The target is a tail fiber assembly protein.

Target sequence: MLKLNKLDKNGVFISDYITEDESRPENWTADLVGNGFYKAVYKNAVKDTSTGEWSGGEWIEEGGPSMQENQLNAEAMLKVLRDEANSATYPLSLKIMAGRKLTTSEAEKLNAWIDYTDALDAIDTSNAPDIKWPAKP

Starting nanobody, numbered sequentially along its chain: EVQLVESGGGVVQPGGSLRLSCAASGSISKIILMAWYRQAPGKQRELVALINFLRFIESADSVKGRFTISRVNAKDTVYLQMNSLRPEDTALYYCYMLRIRSSDVDEYWGQGTLVTVSS

All structures and effects of mutations described here are computed predictions, not measurements.

Does L50F/R55H reduce the binder's predicted affinity for the target? No, it seems about steady. In the binder's CDR2, L50 touches target M97, and the larger F50 also reaches Y90 and L94. Meanwhile, H55 gives up the arginine's salt bridge to target D121, along with its closeness to the like-charged R82, and finds no lasting partner. Gains and losses may cancel. The starting design remains the running best.

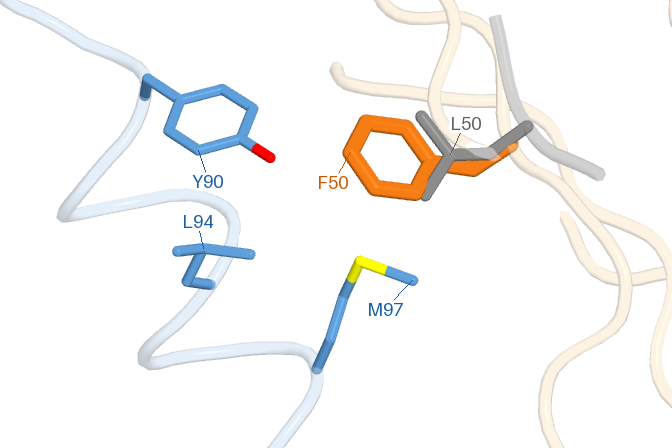
L50F beside target Y90, L94 and M97, with the old side chain in gray, the new one in orange and target residues in blue. The close-ups each come from a single predicted structure, whose polar contacts are dashed; the text counts only contacts that most of the models share.

Would K30F/L50V be worth keeping for binding purposes? No, predicted binding declines sharply. In the running best, K30 in CDR1 forms a salt bridge with target D115, hydrogen bonds to N111 and lies against I114. Phenylalanine can make neither polar link, and valine shortens the binder's reach toward target M97. Either could matter, but the variant cannot be placed reliably on the target, so its contacts are unknown.

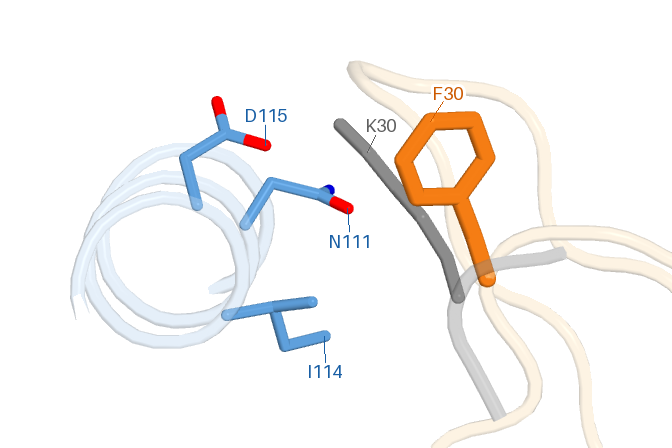
K30F with target N111, I114 and D115.

What is the consequence of F56G/L98I for binding? Greatly reduced binding is predicted, with no dependable arrangement of the complex. Binder F56 in CDR2 originally rests against target D83 and N86, and binder L98 in CDR3 against target I96. Glycine removes the ring and may loosen the loop, while isoleucine moves a branch closer to the backbone. Their effects cannot be separated here.

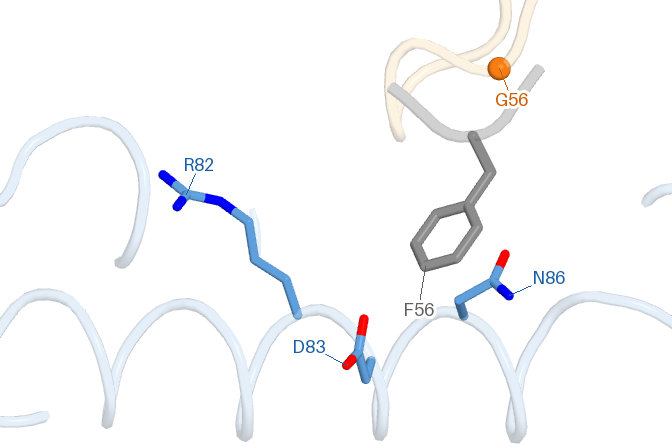
F56G near target R82, D83 and N86.

If the binder carried F53H/S103V, would its modelled binding get stronger? Yes, it is expected to. Binder F53 in CDR2 lies against target T89, I114 and T117; histidine keeps a ring against I114 and adds a hydrogen bond to T117, which may suit this partly polar patch. In CDR3, S103 only grazes target A107, whereas valine settles against A107 and E108. Elsewhere, binder K30 trades its contacts with target N111 and I114 for a salt bridge to D118. Neither mutation can be credited alone, and both enter the running best.

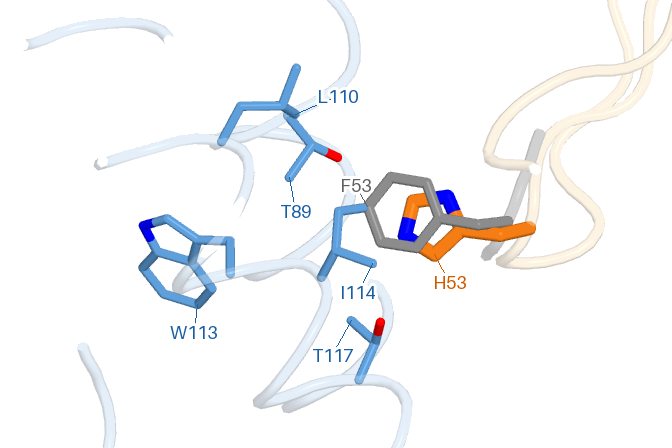
F53H among target T89, L110, W113, I114 and T117.

Is predicted binding better after I100Q, or not? It is much worse. Binder I100 in CDR3 fits against A107, L110 and N111 on a target helix, and glutamine retains only N111. The backbone hydrogen bond between binder S102 and target N111 also disappears. A polar amide is probably a poor cover for the nonpolar surface of target A107 and L110.

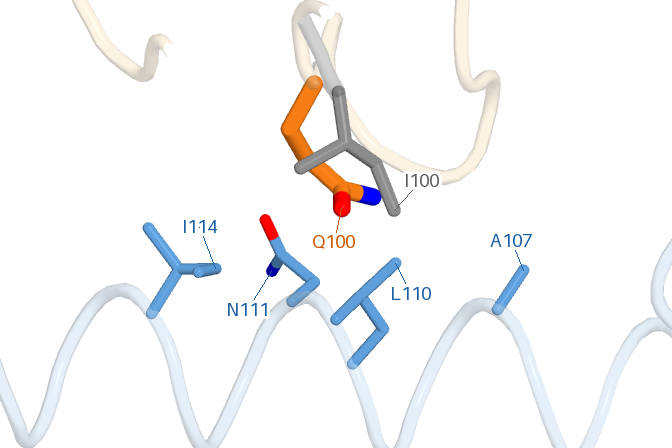
I100Q with target A107, L110, N111 and I114.

Could I32L weaken the modelled interaction? Yes, it likely does. Binder I32 in CDR1 meets target L110 and I114. Leucine keeps both and adds S93, while binder K30 loses its salt bridge to target D118 and regains I114. These contacts do not clearly explain the decline, though isoleucine's shape may simply fit better.

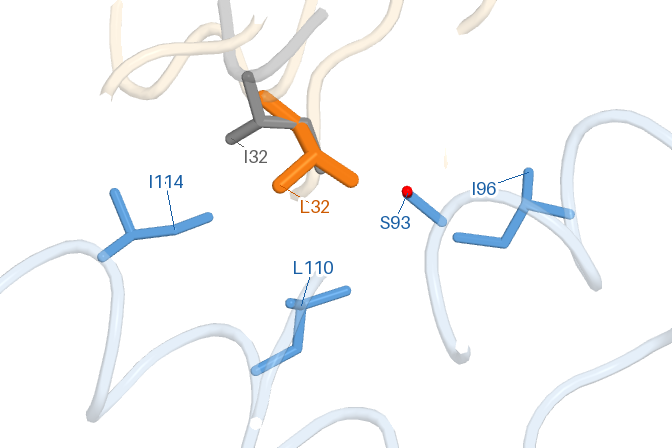
I32L beside target S93, I96, L110 and I114.

Does I32E reduce predicted affinity? Yes, it seems to fall steeply, and the binder no longer has a well-defined position on the target. Glutamate would bring a negative charge to the spot where isoleucine covers target L110 and I114. Burying a charge against these hydrophobic side chains is probably costly, and the running best keeps I32.

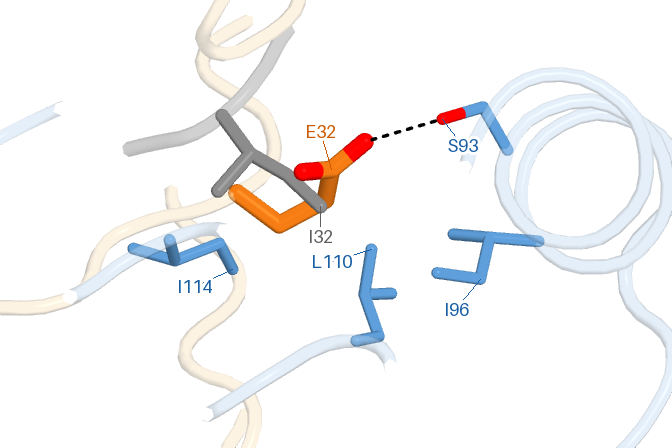
I32E with target S93, I96, L110 and I114.

If L50I/E107M were adopted, would it be worth keeping? No, computed binding declines with it. Binder L50 now touches target Y90 and M97, as does its isoleucine replacement. In CDR3, E107 leans on target I96, which methionine only brushes. Binder F56 also shifts from target Y90 to D83, and binder K30 loses its bridge to target D118. The cost may come from these small rearrangements, and either mutation could be responsible.

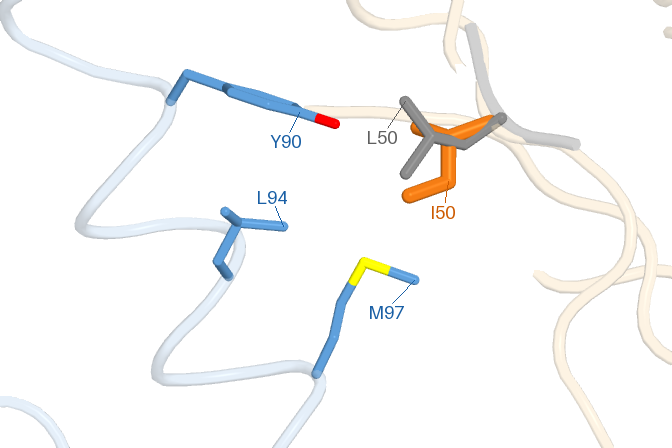
L50I near target Y90, L94 and M97.

What does L50V/S102W mean for binding? Reduced binding, by prediction. The shorter V50 keeps target Y90 but loses M97, which binder L47 picks up. W102 preserves serine's backbone hydrogen bond to target N111, an interaction that needs no particular side chain, and its large ring gains no contact. The pair seems to give up useful reach while adding idle bulk, and it is dropped.

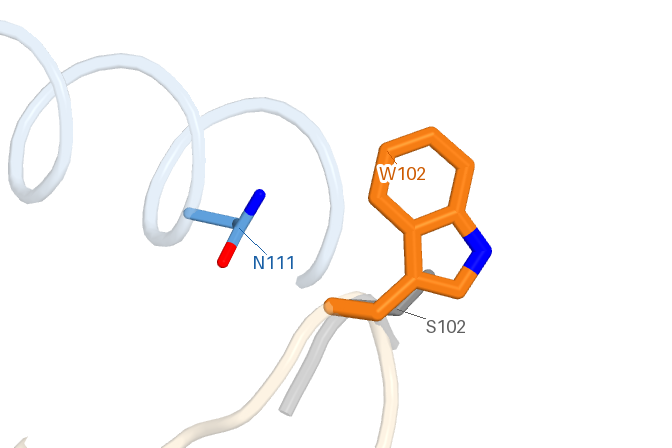
S102W next to target N111.

Would predicted binding get stronger if the binder carried L54A? Yes, much stronger. Binder L54 in CDR2 contacts target R82, A85, N86 and T117, and alanine keeps all but T117. The neighboring binder H53 gains a hydrogen bond to target T89, while binder K30 recovers its bond to target N111 and loses the D118 bridge. A small side chain may let the loop sit more snugly against the target's helices. L54A joins F53H/S103V in the running best.

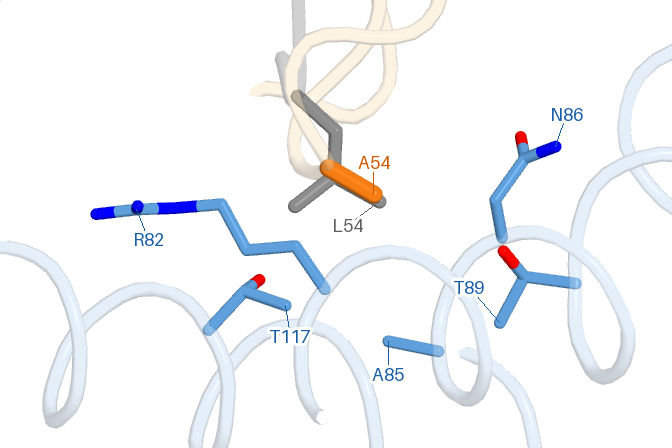
L54A among target R82, A85, N86, T89 and T117.

Is modelled binding better after N52W/F56M? No, it is worse. Tryptophan exchanges the hydrogen bond from binder N52 to target N86 for contacts with S93 and M97. Methionine keeps the phenylalanine's contact with target Y90 but not N86. Although binder A54 gains a backbone hydrogen bond to target N86, binder L50 loses target Y90 and M97, suggesting that the bulky ring displaces existing packing. Neither mutation is isolated here.

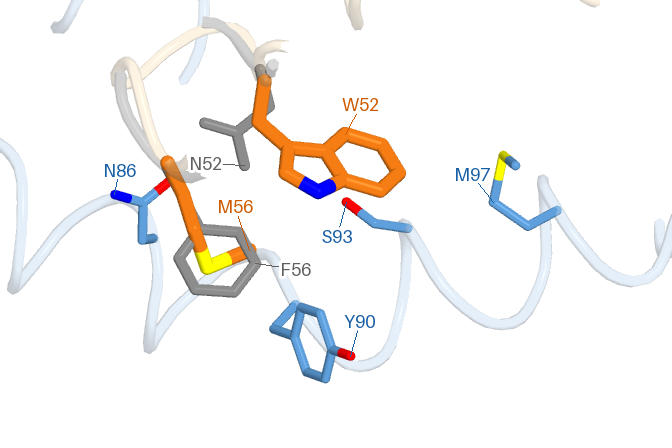
N52W/F56M with target N86, Y90, S93 and M97.

Could F56L weaken the predicted interaction? Yes, it is expected to. Leucine touches the same target residues as phenylalanine, N86 and Y90, yet binder L50 loses target Y90 and binder L47 loses target M97. The broad aromatic ring may fit Y90 better and help organize the packing around it, so the running best retains F56.

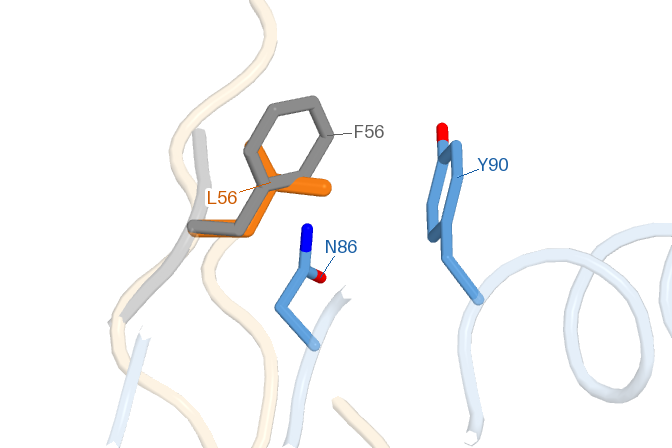
F56L beside target N86 and Y90.

Does I32T/R55F lower the binder's computed affinity? Yes, it seems to drop a long way, and where this variant would sit is uncertain. Threonine puts a smaller, polar side chain where binder I32 covers target L110 and I114. Phenylalanine removes the charge of binder R55 near target R82, but also its salt bridge to D121. The earlier sensitivity of position 32 makes threonine a plausible cause, though not a proven one.

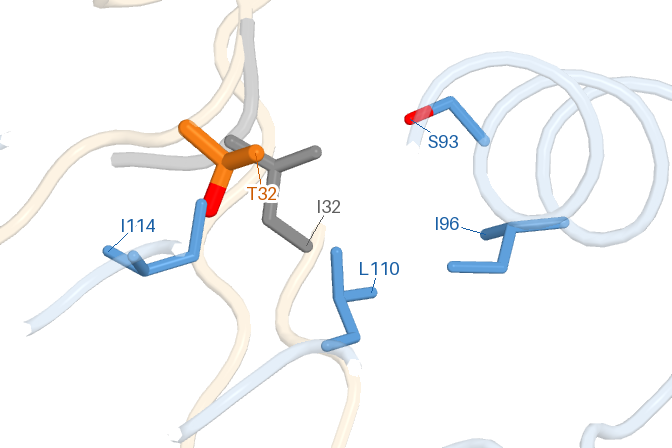
I32T, with the variant laid onto the earlier design's pose, beside target S93, I96, L110 and I114.

Would K30R/A54N be worth adopting? No, predicted binding declines severely. R30 keeps lysine's links to target N111, I114 and D115 and adds a hydrogen bond to the N111 backbone. N54 loses alanine's contact with target R82 and hydrogen bonds to T89 and T117, while binder H53 loses its bonds to those same threonines and turns to target D118. Asparagine may be taking the histidine's partners, although a cost from arginine cannot be excluded.

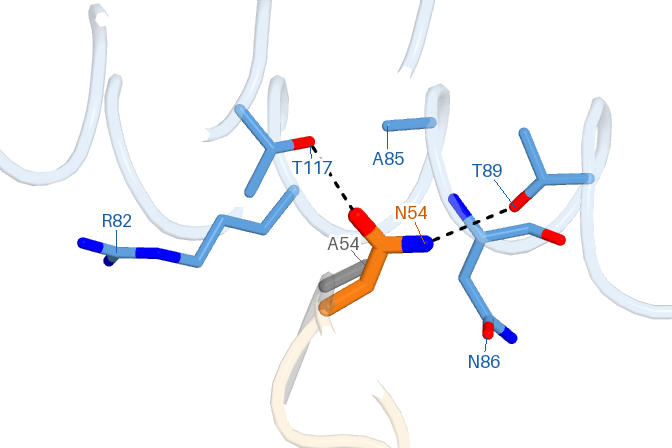
A54N among target R82, A85, N86, T89 and T117.

What is the binding consequence of K30Y/R55W? Enhanced binding is predicted. Y30 lies along target N111, I114 and D115, replacing lysine's salt bridge to D115 with a hydrogen bond. W55 likewise replaces arginine's bridge to target D121 with a hydrogen bond, and it rests against R82 without charge repulsion. Binder R71 now forms a salt bridge with target D121, and binder H53 reaches target W113, though binder L47 and L50 lose target M97. Rings that also donate hydrogen bonds may suit these sites, but their separate contributions are unknown. Both are carried forward.

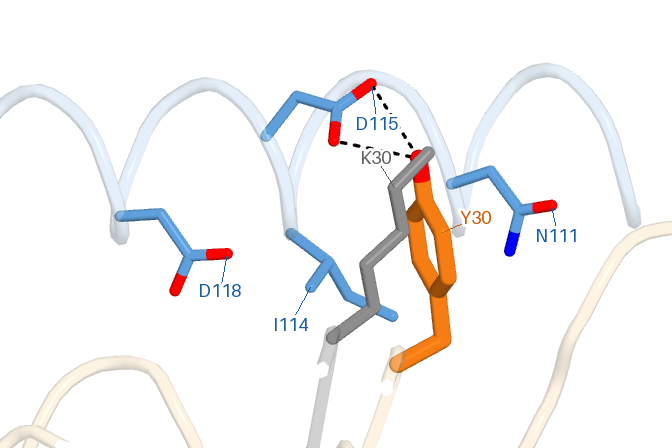
K30Y with target N111, I114, D115 and D118.

The overall best design carries K30Y/F53H/L54A/R55W/S103V. Its interface is modelled with confidence, and it is predicted to bind far better than the starting nanobody.

Final sequence: EVQLVESGGGVVQPGGSLRLSCAASGSISYIILMAWYRQAPGKQRELVALINHAWFIESADSVKGRFTISRVNAKDTVYLQMNSLRPEDTALYYCYMLRIRSVDVDEYWGQGTLVTVSS

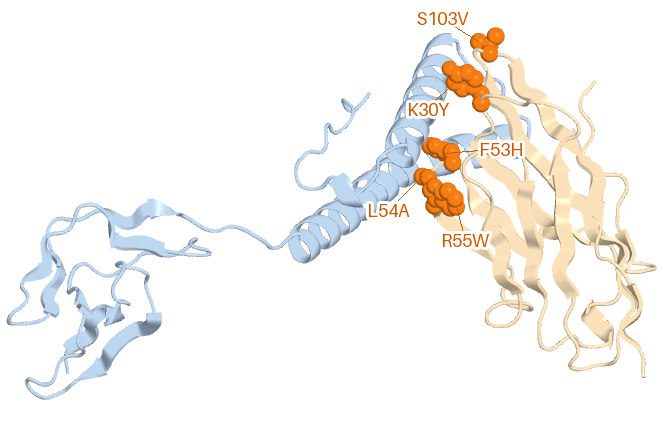
The whole final complex, with the target in pale blue, the binder in pale orange and side chains that differ from the start as orange spheres.

What, then, does this target want from a binder? The predictions favor nonpolar cover for the helical surface around target I96, L110 and I114, supplied by isoleucines at binder positions 32 and 100. Binder L33, Y96 and L98 cover target M97, while binder L50 and an aromatic F56 meet target Y90.

Around the polar part of the site, they favor binder H53 hydrogen bonding to target T89 and T117, a small alanine beside it at 54, and binder N52 bonding to target N86. Tyrosine at binder position 30 and tryptophan at 55 are favored as a pair, combining broad contact with hydrogen bonds to target D115 and D121.

The clearest things to avoid in the binder, by these predictions, are a negative charge at 32, a polar amide at 100, and leucine in place of I32, A54 or F56. Valine or isoleucine at 50, tryptophan at 52, asparagine at 54 and glycine at 56 are also suspect, though each appears only alongside another mutation.